This site asks a binder to cover exposed aromatic and aliphatic side chains while also accommodating the acids and bases around them. The target is a HEAT repeat domain-containing protein from Halopiger djelfimassiliensis (possibly a single domain of it), and the binder is a 94-residue minibinder. All structures and binding outcomes here are computed predictions, not measurements.

Target sequence: IRDHISEQPPEKAADLYYGLIARGDDAYANRAFPVIAHHPDEKALHALLLCLWYDDPDLVPQALEVLRSLLETKPAFTENDQGFDQRKVLREIGNRIDSSEHPEIRIAAIETLADLEPADPSLVDRDHLIETIESALDDPDEDVRQAAGDALDRLE

Starting binder: MSLRNLRLLPENAKRIIKVIRNYAEEVEDPKTKKGLAETAKEVEKGPSGNEVLKFLRKHAPPKPEFKEGGLERQYKFIDALDDVIEESKRRRRR

Initially, binder helix 4 lays L71, Y75 and I78 across a target patch that includes Y18, H46, L50 and W53, while its acids meet target K88 and R91. Helix 3 reaches target W53 and E101. Each variant is built on the best design so far, called the reference.

The predicted effect of N50Q, E65F, Q74Y and D83E is greatly reduced target engagement. In the reference, binder N50 touches target S99, the E65 backbone hydrogen-bonds to target Y18, Q74 rests on target L50, and D83 pairs with target R91. The variant cannot be placed reliably, so crowding by the new rings is only a guess.

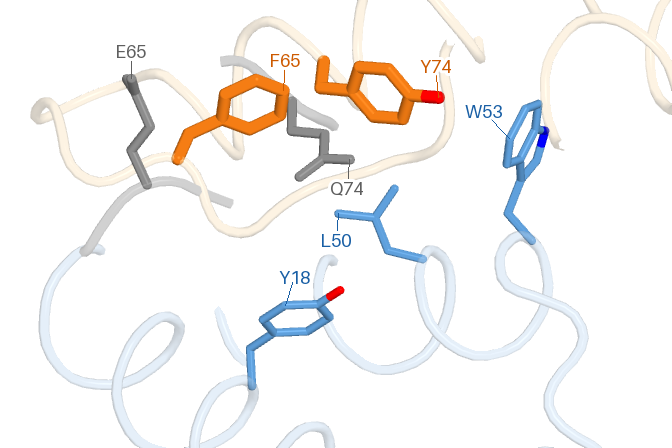
Binder Q74Y and E65F near target Y18, L50 and W53, with old side chains gray, new ones orange and target residues blue. Throughout, dashed lines are the polar contacts of just the one model drawn; only those that persist from model to model count as bonds in the text.

Given P64K and L71K, predicted binding drops sharply. Binder P64 normally sits against target Y18, and L71 among target Y18, K43, A47 and L50. No dependable complex emerges, plausibly because charged lysines are costly to bury on this largely nonpolar surface.

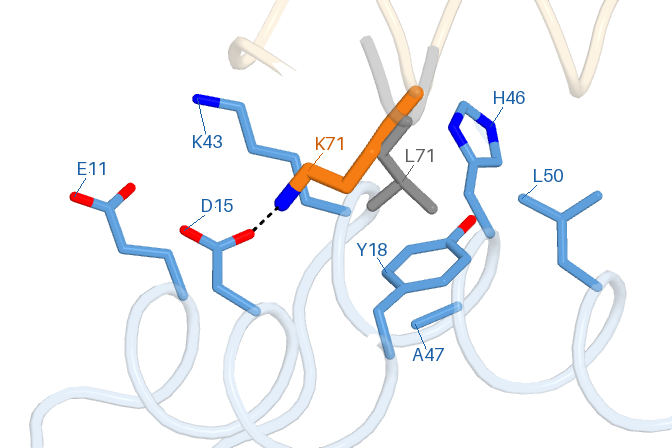
Binder L71K among target Y18, K43, A47 and L50.

E72D with D79K seems to diminish predicted affinity severely. The shorter binder D72 keeps the hydrogen bond to target H46, but K79 gives up the aspartate's salt bridges to target K88 and R91 and only grazes K88. Binder F66 also leaves target Y18 and G19. Reversing a charge beside basic residues is the likelier culprit, though it is not tested alone.

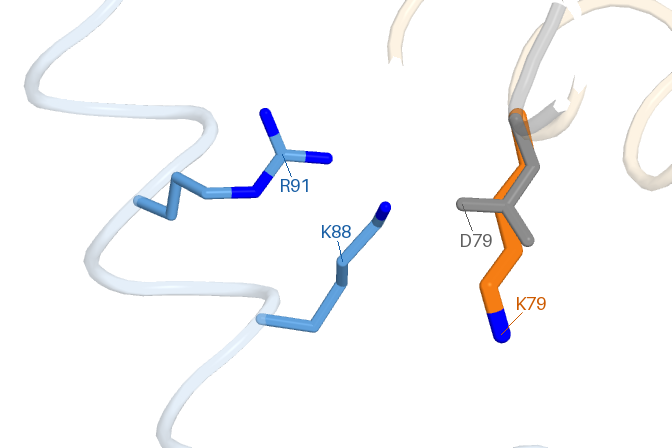
Binder D79K beside target K88 and R91.

For binding, E68P with D82N is predicted to be beneficial, and both mutations enter the reference. Binder position 68 has no lasting target contact either way. Binder D82 pairs with target R91 and hydrogen-bonds to N95, but lies near the target's acidic E92; neutral N82 leans on target W53 instead. Relieving repulsion may outweigh the lost bonds, or proline may stiffen the loop usefully.

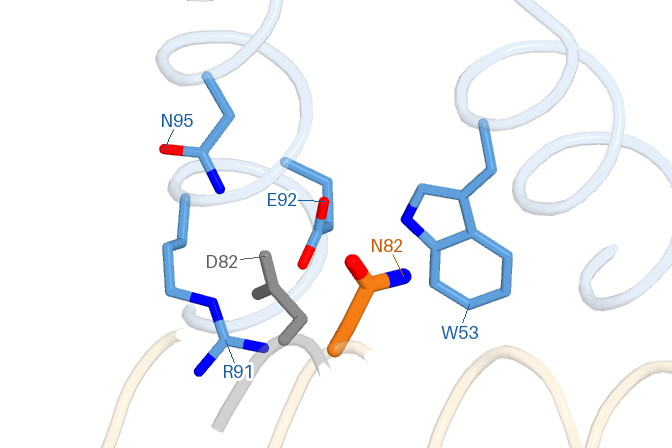
Binder D82N with target W53, R91, E92 and N95.

With R57D, K67A, L71F and Y75Q, binding is expected to fall far below the reference. Binder K67 has no persistent contact, but R57 hydrogen-bonds to the target W53 backbone and pairs with E101, which an aspartate could repel. Binder L71 meets target Y18 and K43, and Y75 spans target H46, L49, L50 and W53. Without a credible variant pose, the damage cannot be apportioned.

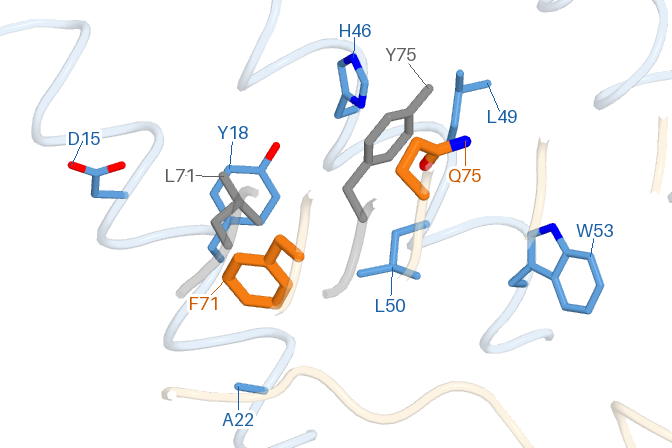
Binder L71F and Y75Q near target Y18, H46, L49, L50 and W53.

E72Y and Y75K in the binder greatly weaken modelled binding. They replace the glutamate that hydrogen-bonds to target H46 and the ring that covers the adjoining hydrophobic patch. The new arrangement is uncertain, but lysine is probably a poor substitute for that broad aromatic face.

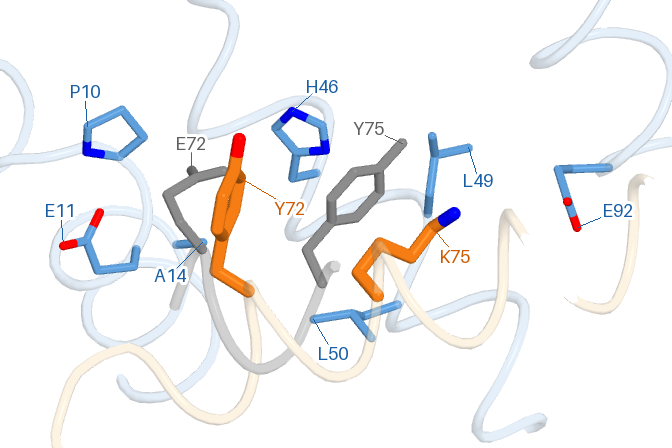
Binder Y75K and E72Y near target H46, L49 and L50.

Under S2T, K54N, Y75L and N82S, computed target engagement is much reduced. Binder L75 still reaches target H46 and L50 but not L49 or W53, S82 only brushes target W53 and E92, and T2 loses a faint contact with target D98. Binder N54 gains a hydrogen bond to target E101, yet R57 loses its bonds to target E101 and the W53 backbone, and E72 its bond to target H46. Thinner packing may be loosening these polar anchors.

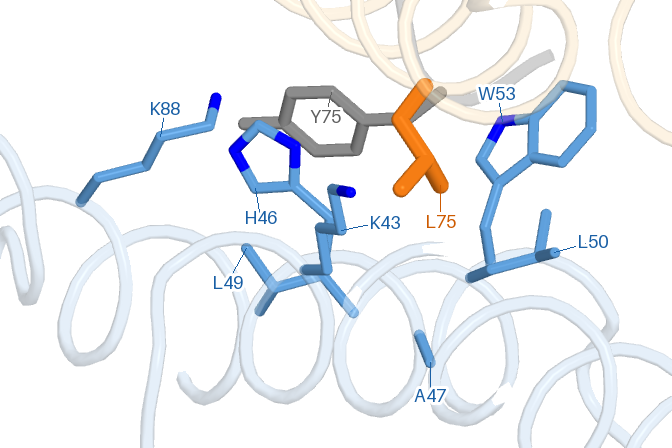
Binder Y75L with target H46, L49, L50 and W53.

Predicted binding, given N50Y, L71I, Y75F and D83E, drops steeply. Binder Y50 and E83 keep their predecessors' partners, and I71 lies against target Y18, H46 and L50. Binder F75, lacking the hydroxyl, holds target H46 and L49 but not L50 or W53. Binder R57 trades the target W53 backbone for bonds to D55 and S99, while the E72 hydrogen bond to target H46 disappears. These indirect changes may matter, but no single cause stands out.

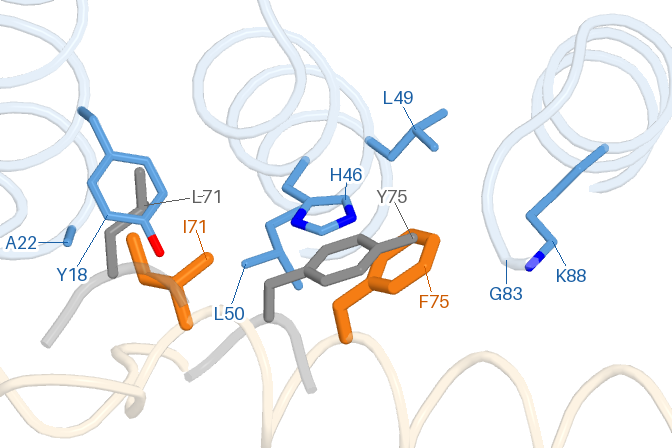
Binder L71I and Y75F near target Y18, H46, L49 and L50.

N50H, R57N, L71D and N82D appear to cost a great deal of predicted affinity. Binder H50 adds a hydrogen bond to the target S99 backbone, but the short N57 only skims target W53, and D71 abandons target Y18 and K43. Binder D82 recovers its bonds to target R91 and N95, along with its proximity to E92. Losing arginine's reach and leucine's nonpolar packing probably outweighs the gains.

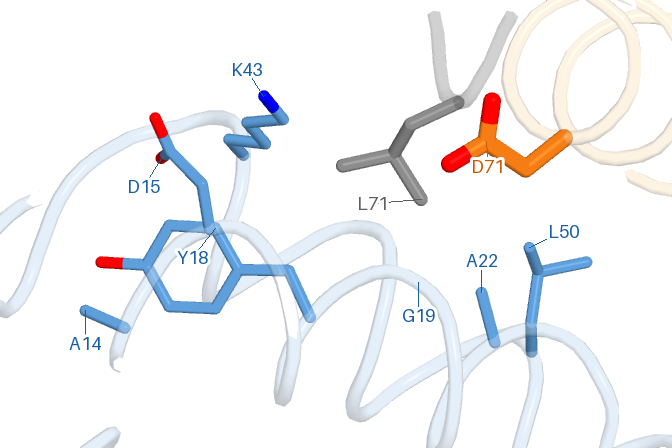
Binder L71D near target Y18, A22, K43 and L50.

For binding, N50T, K54L, E65T and D83R are predicted to be harmful. Binder T50 meets target E101 and T65 meets target D15, while L54 makes only glancing contacts. Binder R83 forfeits the salt bridge to target R91, and R57 loses its links to target E101, D55 and the W53 backbone. The new packing apparently does not repay the lost charge pairing.

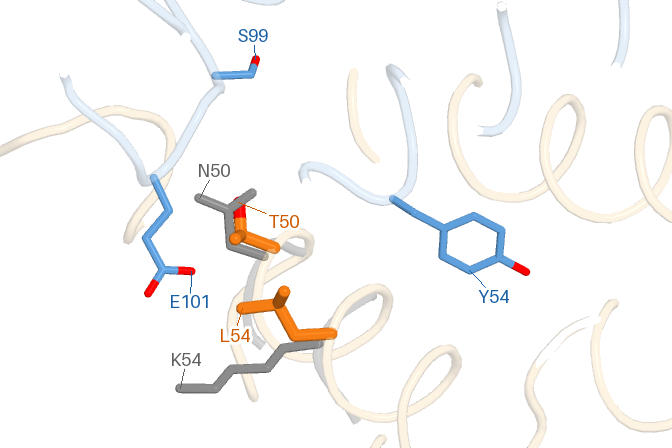
Binder N50T and K54L near target Y54, S99 and E101, with the old binder laid onto the new pose.

Once E25K, K58R, L71I and Q74P are made, binding is expected to increase, and all four join the reference. Binder K25 has no stable contact, but R58 forms a salt bridge to target E101 that lysine does not. Binder I71 sits on target Y18 and A47, while P74 gives up glutamine's hydrogen bond to Y18. The preceding loop gains contacts, with binder P64, F66 and P68 meeting target Y54, L20 and K12, respectively. Either the new ion pair or the reseated loop could explain the gain.

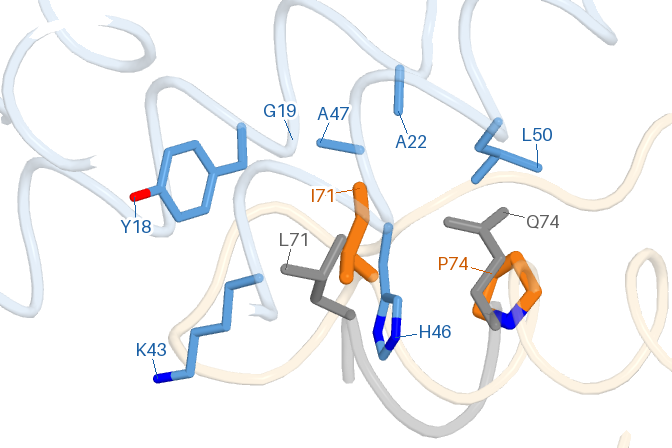
Binder L71I and Q74P near target Y18, K43, A47 and L50.

L53I, L56G, K63L and I78Q weaken predicted binding drastically, leaving no trustworthy pose. Binder L53 and K63 are marginal contacts in the reference, whereas L56 and I78 both press on target W53, and I78 also on target L50. Stripping nonpolar cover from the tryptophan is a reasonable explanation, and glycine may also destabilize helix 3.

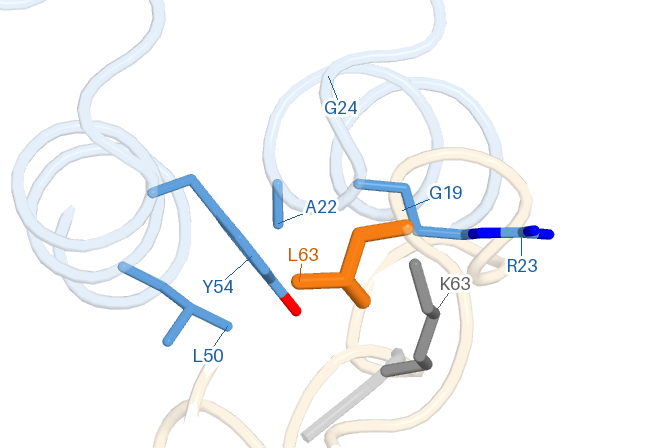
Binder K63L near target A22, R23 and Y54, with the variant laid onto the reference pose.

The computed effect of I78N with D83E is far poorer engagement than the reference. Binder I78 covers target L50 and W53, and D83 pairs with target K88 and R91. The variant's placement is unresolved. Since glutamate preserves the charge, suspicion falls mainly on putting a polar amide against hydrophobic side chains, though D83E is not cleared.

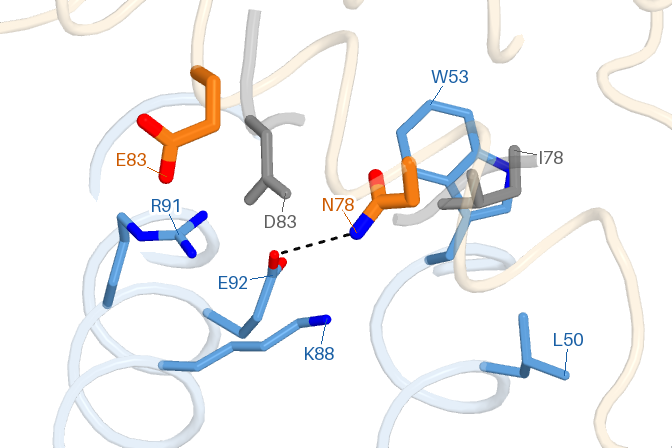
Binder I78N and D83E with target L50, W53, K88 and R91.

Given R4H, R57F, E72Y and K89L, modelled binding plunges, and no convincing complex forms. In the reference, binder R4 pairs with target D98 and D139, R57 with target E101, and K89 with target D98, while E72 hydrogen-bonds to target H46. Removing these charges together probably dismantles much of the electrostatic match.

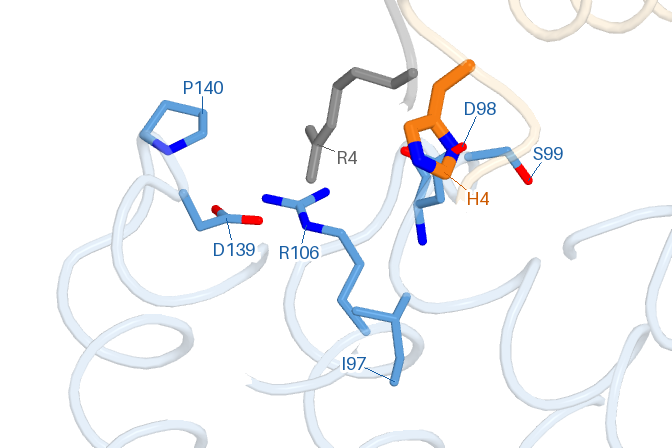
Binder R4H near target I97, D98, R106 and D139, with the variant laid onto the reference pose.

K54R, P74A, I78V and N82S seem to diminish predicted affinity. Binder R54 still meets target E101, A74 rests on target L50, and V78 retains target L50 and W53. Binder S82 loses the hydrogen bond that N82 now makes to target E92, and the loop lets go of target K12, D15 and L20. Those losses, or valine's smaller bulk, could account for the decline.

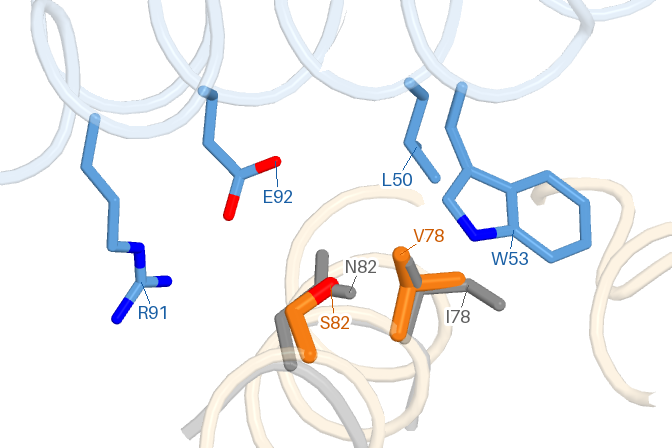
Binder I78V and N82S with target L50, W53, R91 and E92.

For binding, L56Y, K63R, K67G and Y75I are predicted to be very harmful. Binder Y56 stays on target W53, positions 63 and 67 remain peripheral, and I75 keeps target H46 while exchanging L49 for L50. The whole binder shifts, however, separating R57 from target W53 and breaking the R58 salt bridge to target E101. Altered shape at 56 or 75 may be what moves it.

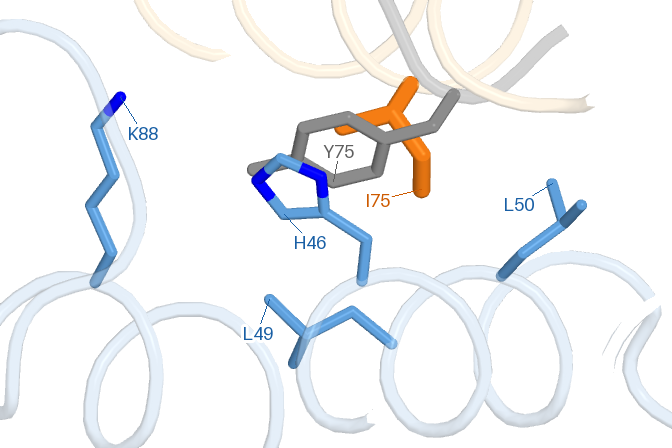
Binder Y75I near target H46, L49, L50 and K88.

The best design carries E25K, K58R, E68P, L71I, Q74P and D82N. It is predicted to bind far better than the start, with a confidently modelled interface.

Final binder: MSLRNLRLLPENAKRIIKVIRNYAKEVEDPKTKKGLAETAKEVEKGPSGNEVLKFLRRHAPPKPEFKPGGIERPYKFIDALNDVIEESKRRRRR

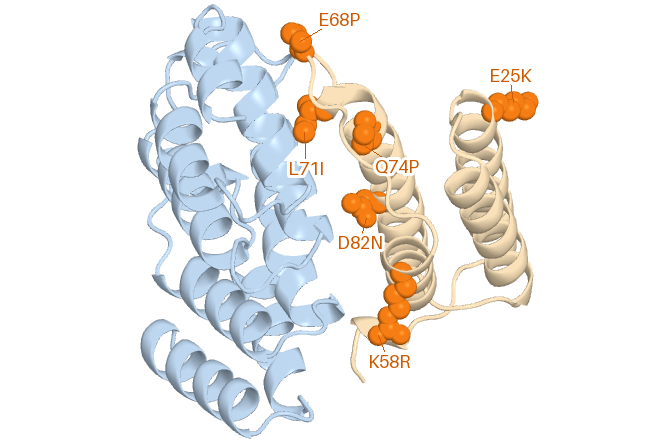
The final complex, with the target pale blue, the binder pale orange and side chains that differ from the start as orange spheres.

The predictions favor a well-fitted hydrophobic center: binder I71 on target Y18 and A47, Y75 on target H46 and L49, I78 on target L50 and W53, and L56 on that same tryptophan. Every variant replacing Y75 fares much worse, even with phenylalanine. All carry other mutations, though, and L71I appears in both a loss and a gain, so individual preferences remain inferences.

Around that center, they favor matched charges: binder R57 and R58 toward target E101, R4 and K89 toward target D98, and D79 and D83 toward the target's K88 and R91 patch. Binder E72 supplies a hydrogen bond to target H46, and a neutral amide at 82 suits target E92. They argue against charged or small polar residues at 71, 75 and 78, positive charges at 79 or 83, and changes that pull binder R57 off the target W53 backbone.